# A nanobody against a helical face of a phosphodiesterase

The surface covered by this nanobody is a helical patch on a 3',5'-cyclic-nucleotide phosphodiesterase from Hyphomicrobiaceae, where positively charged side chains stand among aliphatic and polar ones.

Target sequence: MNSIQRSGMVVAFVSAMGLSALLSGAHAQANCVKYGNLALKQAREYEQRKCGPMDARWSTDLKAHISWCSSVGPTQWRGELKKRAEVLSKCAG

Starting binder sequence: QVQLQESGGGLVQAGGSLRLSCKASGISVSSLLITWYRQAPGKERELVALIRDDSTRFTVDSVKGRFTISRDNVQNTVYLEMNNLKPEDTAVYYCNADDLRGLEEYWGQGTQVTVSS

Modelled complex:
Amino acid sequence: MNSIQRSGMVVAFVSAMGLSALLSGAHAQANCVKYGNLALKQAREYEQRKCGPMDARWSTDLKAHISWCSSVGPTQWRGELKKRAEVLSKCAG
Amino acid sequence: QVQLQESGGGLVQAGGSLRLSCKASGISVSSLLITWYRQAPGKERELVALIRDDSTRFTVDSVKGRFTISRDNVQNTVYLEMNNLKPEDTAVYYCNADDLRGLEEYWGQGTQVTVSS
């Protein structure tokens, strides 16, 4: 049941996203590499300044940040950068 | 105030080399994430390479082995060394910097790289 629909839906999702989604895939991955490196810098600053408890938002696992970015859209990962920046601004002074 | 100034672009034959420079003022490059982007006519801007404050580097697959990003903290400059250039590398190359907290983003003006066949 799910295997047939999952396979068809995976192909359909790629097709529904169209050729633009396929052509944008390399750019989207590169954007998430940039996101992950920014998130890592933010997490390391948070840890160094001892701003609070380390949780998933503040993970120093680069791959985790890249993977999460790839699972969401630009509005979400830009928002996450901003949320971290706001916390850091209060901690930094 | 923080500024980034790119230089080193120009016209080069295929197979040639160029070194782009991104000189920062008003802030130390050692505290930044520096990213090179490029934008070819009619295309979206794309990430090419980045270097973190701990000097870890990333380069996209299409230029891996040909392009090298590096940093000189004394000159306060980040470089993009481009070897074995191809016509598809023709683009405006932009230097981008982000501070430690991701609050401030800075862009250079861009430098044109044109690779003739």
């Amino acid at each position: 049941m799910n295997s047939i629909q999952r396979s068809g839906m995976v192909v359909a999702f790629v097709s529904a996203m169209g050729l633009s989604a396929l052509l944008s895939g390399a750019h989207a991955q590169a954007n998430c590499v940039k996101y992950g490196n920014l998130a890592l810098k933010q997490a390391r600053e948070y840890e160094q300044r001892k701003c609070g408890p380390m949780d998933a938002r503040w993970s120093t696992d680069l791959k985790a940040h890249i993977s999460w970015c790839s699972s969401v859209g630009p509005t979400q990962w830009r928002g996450e950068l901003k949320k971290r920046a706001e916390v850091l601004s209060k901690c930094a002074g | 105030q923080v500024q980034l100034q790119e230089s080193g672009g120009g016209l080069v034959q295929a197979g040639g080399s160029l070194r782009l420079s991104c000189k920062a003022s008003g802030i130390s490059v050692s505290s930044l994430l520096i990213t090179w982007y490029r934008q070819a006519p009619g295309k979206e801007r794309e990430l090419v390479a980045l270097i973190r404050d701990d000097s870890t580097r990333f380069t996209v697959d299409s230029v891996k082995g040909r392009f090298t990003i590096s940093r000189d903290n004394v000159q306060n400059t980040v470089y993009l060394e481009m070897n074995n250039l191809k016509p598809e590398d023709t683009a405006v190359y932009y230097c981008n910097a982000d501070d430690l907290r991701g609050l401030e983003e800075y862009w250079g003006q861009g430098t044109q790289v044109t690779v003739s066949s």

Numbering runs sequentially along each chain, without an antibody scheme. All structures and binding effects are computed, not measured.

At the start, target K34 meets a salt bridge from binder D98 and hydrogen bonds from binder T35, Y37 and N96. Binder L33 lies across target K34, N37, L38 and K41, while binder D54 pairs with target R44. Each mutant edits the current lead, initially the starting binder.

## The lysine cradle and its surroundings

Once the T35Y and N96D mutant is considered, binding is expected to decrease relative to the current lead. Binder T35 in CDR1 and N96 in CDR3 both hydrogen-bond to target K34, and the mutant cannot be placed reliably. Aspartate could suit a lysine, while tyrosine may crowd it, but their effects cannot be separated. Neither edit is kept.

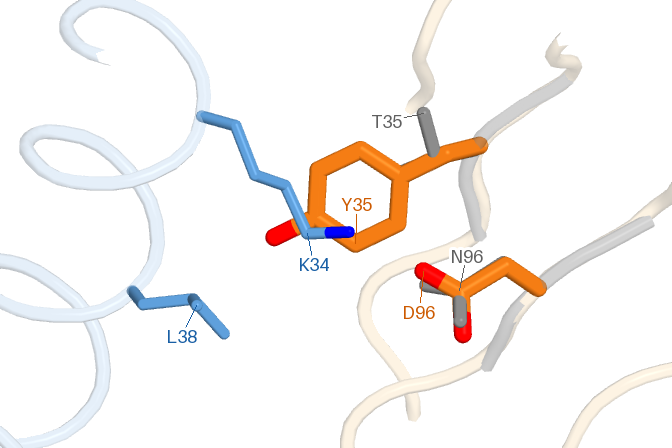
T35Y and N96D laid onto the earlier pose near target K34 and L38, with old side chains gray, new ones orange and target residues blue. Dashes in these pictures mark polar contacts in a single prediction; only those that persist from model to model count as bonds in the text.

Note on R52L and D53S: predicted binding goes down. In CDR2, R52 packs against and hydrogen-bonds to target N37, while binder D53 grazes target K41. Leucine removes a positive charge near target R44, but its side chain cannot hydrogen-bond. That may be a poor trade, though the new pose is uncertain. The pair is dropped.

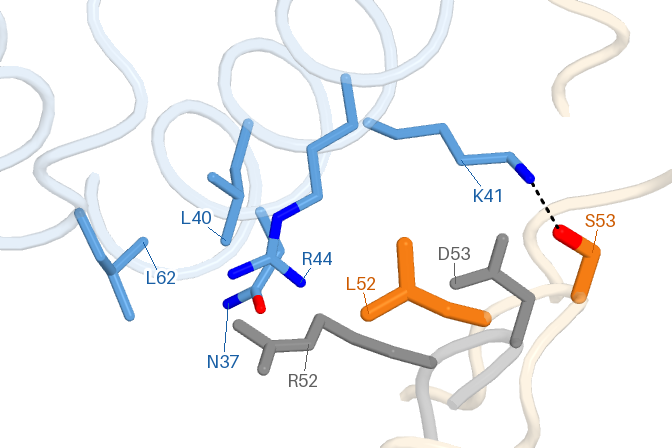
R52L and D53S with target N37, L40, K41, R44 and L62.

Following F58L and L100F, the target is predicted to be bound worse than by the current lead. F58 in CDR2 rests on target V33, and L100 in CDR3 on target K41. Shrinking one and enlarging the other may spoil the fit despite preserving hydrophobicity. No dependable structure confirms this, and both edits are discarded.

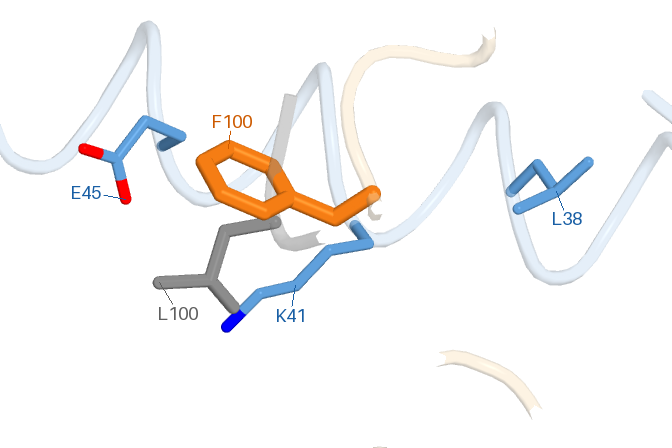
L100F beside target L38, K41 and E45.

When it comes to S31L and D98E, modelled binding gets worse. S31 in CDR1 bonds to target K41 through its backbone, which leucine could in principle also do. Glutamate keeps the charge that binder D98 offers target K34, but its extra length may misplace it. The geometry is unresolved, and the current lead stands.

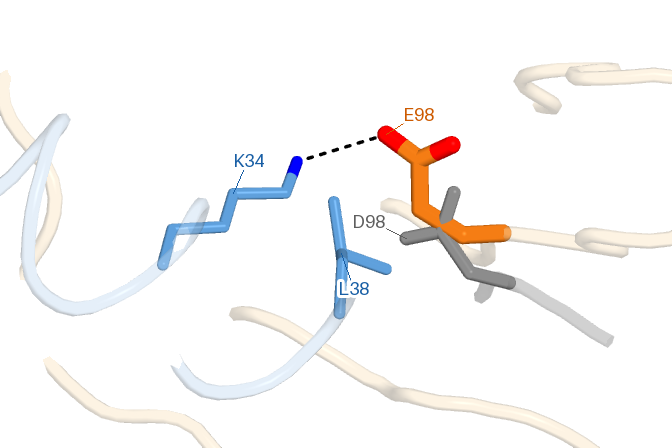
D98E beside target K34 and L38.

With D98I and R101W tried, binding drops, per the model. Isoleucine cannot form the salt bridge to target K34. Further along CDR3, R101 only brushes target Q42, E45, A85 and L88. Without a trustworthy pose, the lost charge pairing is just one possible cause. Neither edit carries forward.

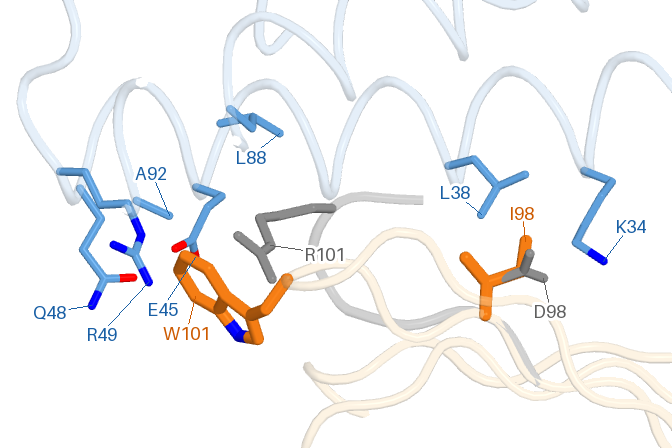
D98I and R101W laid onto the earlier pose, with target K34, L38, E45, R49 and L88.

Once the L50S and G102E mutant is considered, binding is expected to decrease. L50 in CDR2 packs against target K34, and G102 in CDR3 skims target Q42 and A85. Serine would give less cover to the lysine's hydrocarbon stem, and glutamate may constrain the loop, but the mutant's placement is unclear. The starting binder remains the current lead.

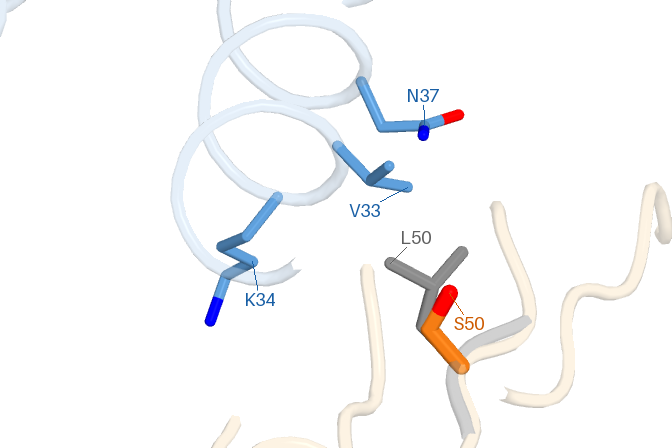
L50S laid onto the earlier pose near target V33, K34 and N37.

## CDR3 and the neighbouring hydrophobic contacts

Note on I34T and L100E: predicted binding goes up. Binder position 34 in CDR1 makes no lasting target contact before or after. Binder L100 packs against target K41, whereas E100 only grazes target K41, Q42 and E45. An acid may suit the lysine's neighbourhood, but these contacts do not explain the gain. Both edits enter the current lead.

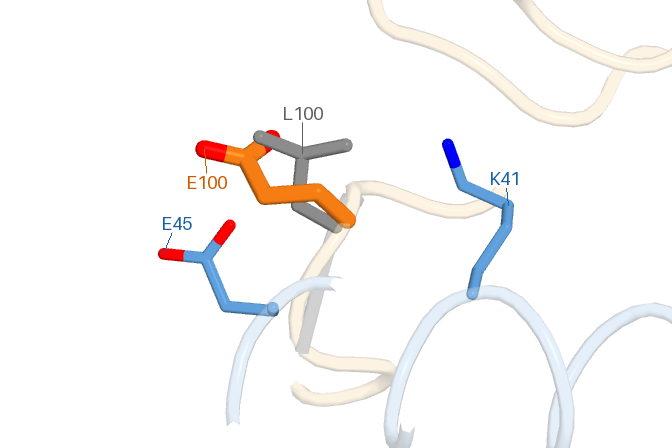
L100E beside target K41 and E45.

Following L33M and D99W, the target is predicted to be bound far worse. L33 in CDR1 spans the middle of the patch, and D99 in CDR3 lightly touches target K41. Methionine may fit less snugly than branched leucine, or tryptophan may be too bulky. No reliable pose distinguishes these possibilities, and both edits are dropped.

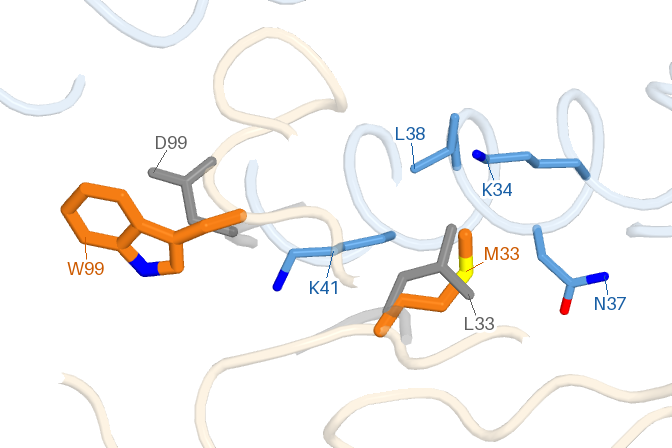
L33M and D99W with target K34, N37, L38 and K41.

Now, when it comes to T35R and F58P, modelled binding gets much worse. Arginine replaces a hydrogen-bond partner of target K34 with a like charge. Proline removes the aromatic ring resting on target V33 and may distort the binder's strand. Either could do harm, though the resulting arrangement is uncertain. The current lead is unchanged.

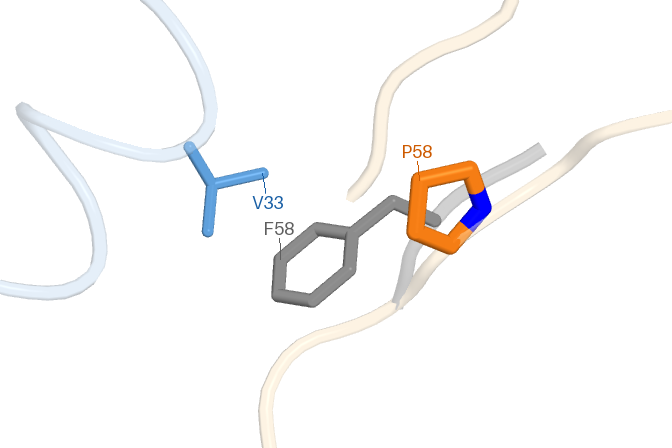
F58P laid onto the earlier pose beside target V33.

With R101P and L103V tried, binding rises sharply, per the model. In the current lead, R101 makes a backbone hydrogen bond to target Q42 but lies near the like-charged target R49. Proline keeps that bond, sheds the charge and packs against target L38, K41 and Q42. It may also stiffen CDR3. Binder V103 scarcely reaches target A85, against which leucine packs. The contacts point toward proline, although neither edit is tested alone. Both are kept.

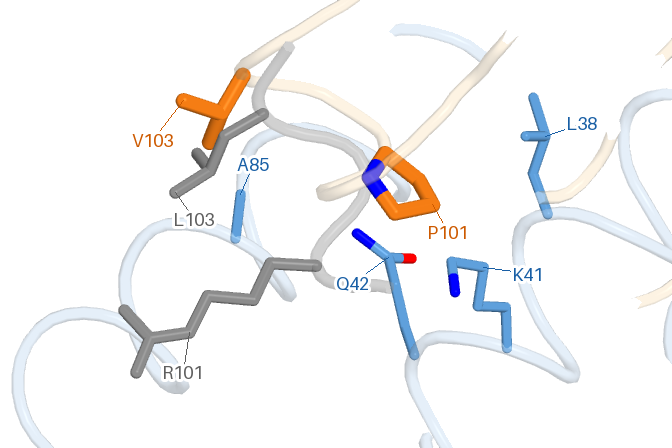
R101P and L103V, with the old binder laid onto the new pose, near target L38, K41, Q42 and A85.

Once the F58Y and G102R mutant is considered, binding is expected to decrease greatly. Tyrosine still rests on target V33, but arginine loses glycine's light contacts with target L81, K82 and A85. Binder D53 and E100 gain packing against target K41, with E100 also forming a salt bridge. However, binder T35 loses its hydrogen bond to target K34, and binder P101 its packing against target L38 and K41. These losses may outweigh the gains, and the pair is discarded.

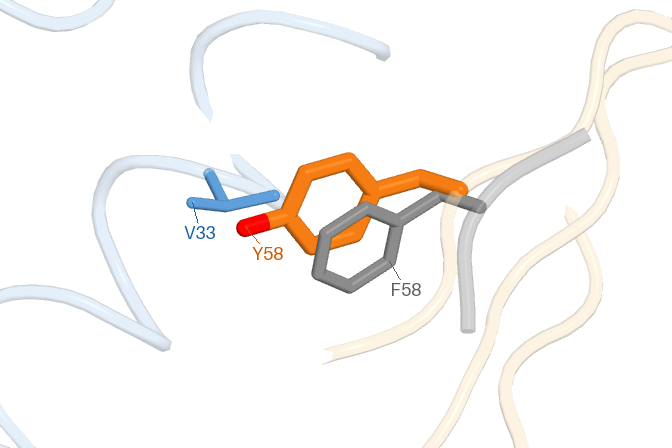
F58Y beside target V33.

## The edges of the loops

Note on L32Y and V103M: predicted binding goes down steeply. L32 in CDR1 only skims target K41, as binder V103 does target A85. Larger side chains might disturb the loops, but such faint contacts and an unresolved pose leave the loss unexplained. Neither edit stays.

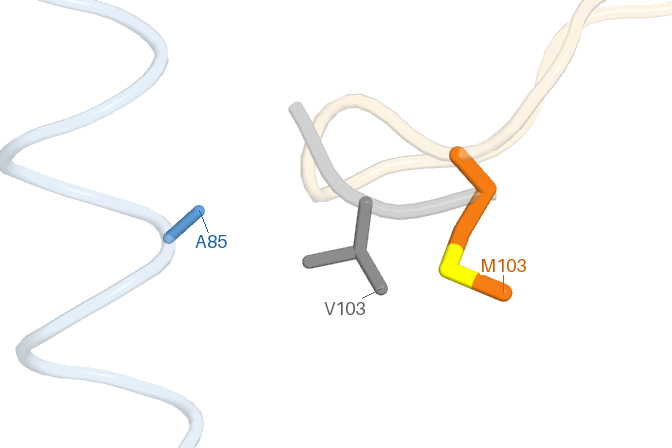
V103M beside target A85.

Following L32P and S55R, the target is predicted to be bound better than by the current lead. Proline grazes target K41 just as leucine does, and position 55 in CDR2 has no persistent target contact either way. Elsewhere, binder D99 gains a salt bridge to target K41 while binder D53 loses its own. The bridge from binder D98 to target K34 also goes, as does the packing of binder L50 against target N37. The benefit may be indirect, since the contacts do not clearly account for it. Both edits carry forward.

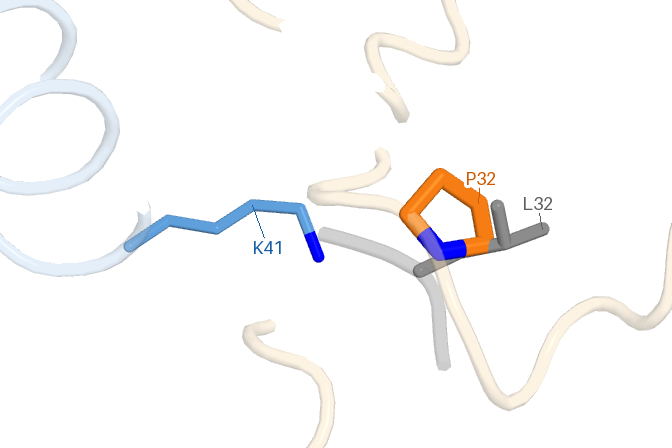
L32P beside target K41.

## Polar contacts along the target helix

When it comes to N96E and D98I, modelled binding gets far worse. Binder N96 hydrogen-bonds to target K34, while binder D98 now simply packs against target L38. Glutamate may be too long for that bond, and isoleucine may fit poorly among polar neighbours. The mutant has no convincing placement and is set aside.

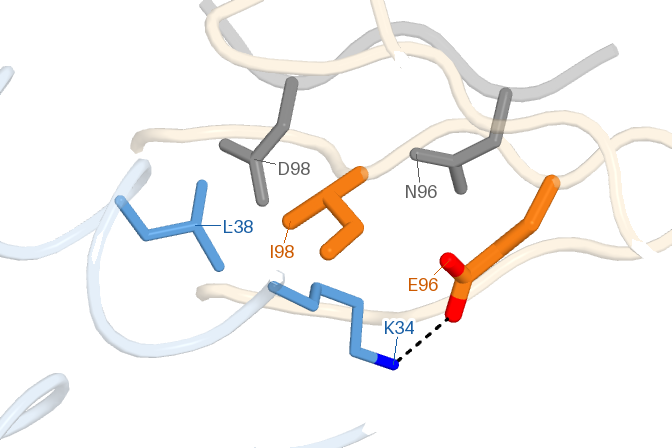
N96E and D98I with target K34 and L38.

With T35R and D54E tried, binding drops sharply, per the model. The binder adopts a different pose. In place of threonine's bond to target K34, arginine packs against and forms a salt bridge with target E45, close to the like-charged target K41. Binder E54 loses aspartate's bridge to target R44 and finds no steady partner. The new pairing apparently cannot replace the old ones, so the current lead stands.

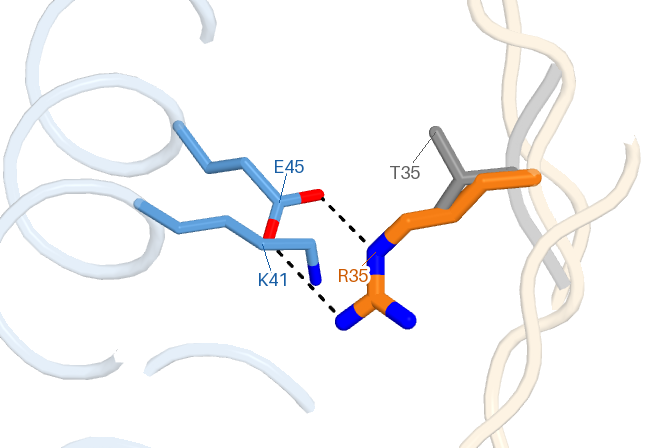
T35R, with the old binder laid onto the new pose, near target K41 and E45.

Once the R52G and G102M mutant is considered, binding is expected to decrease greatly. Glycine gives up arginine's hydrogen bond to target N37 and its packing against target N37 and L40, merely brushing target K41. Methionine turns a lightly touching position into one packed against target K34, L38, W77 and L81. Yet the pose shifts: binder D54 and D99 lose their salt bridges, and binder P101 its packing against target K41. The added hydrophobic contact seems not to compensate, and neither edit is kept.

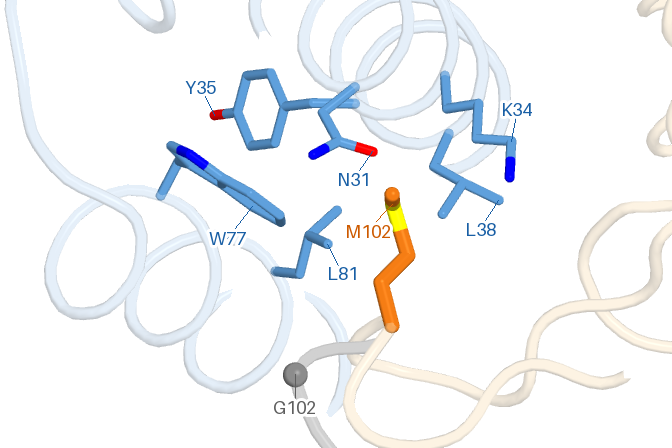
G102M, with the old binder laid onto the new pose, near target K34, L38, W77 and L81.

## The whole interface

The best design carries L32P, I34T, S55R, L100E, R101P and L103V, and is predicted to bind far better than the start, with a confidently modelled interface.

Final binder sequence: QVQLQESGGGLVQAGGSLRLSCKASGISVSSPLTTWYRQAPGKERELVALIRDDRTRFTVDSVKGRFTISRDNVQNTVYLEMNNLKPEDTAVYYCNADDEPGVEEYWGQGTQVTVSS

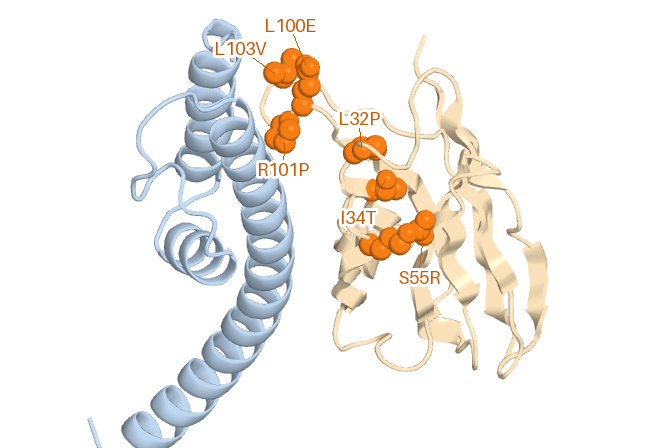
The final complex, with the target pale blue, the binder pale orange and side chains that differ from the start as orange spheres.

The predictions favor neutral hydrogen-bond partners around target K34, namely binder T35, Y37 and N96, backed by the leucines at binder positions 33, 47 and 50. Target K41 takes a backbone bond from binder S31 and a salt bridge from binder D99, while target R44 pairs with the short acid of binder D54. Binder R52 supplies a long, polar side chain for target N37 and L40, binder F58 a phenyl ring for target V33, and binder D98 compact packing for target L38. Near target Q42, the favored CDR3 has proline at 101, together with valine at 103.

The predictions disfavor mutants with bulky or positive residues at binder position 35, acids at 96, side chains added at G102, or replacements of R52, F58 or D98. Because the edits come in pairs, these are recurring warnings rather than isolated effects. New salt bridges or hydrophobic contacts are best avoided when they come with a displaced pose.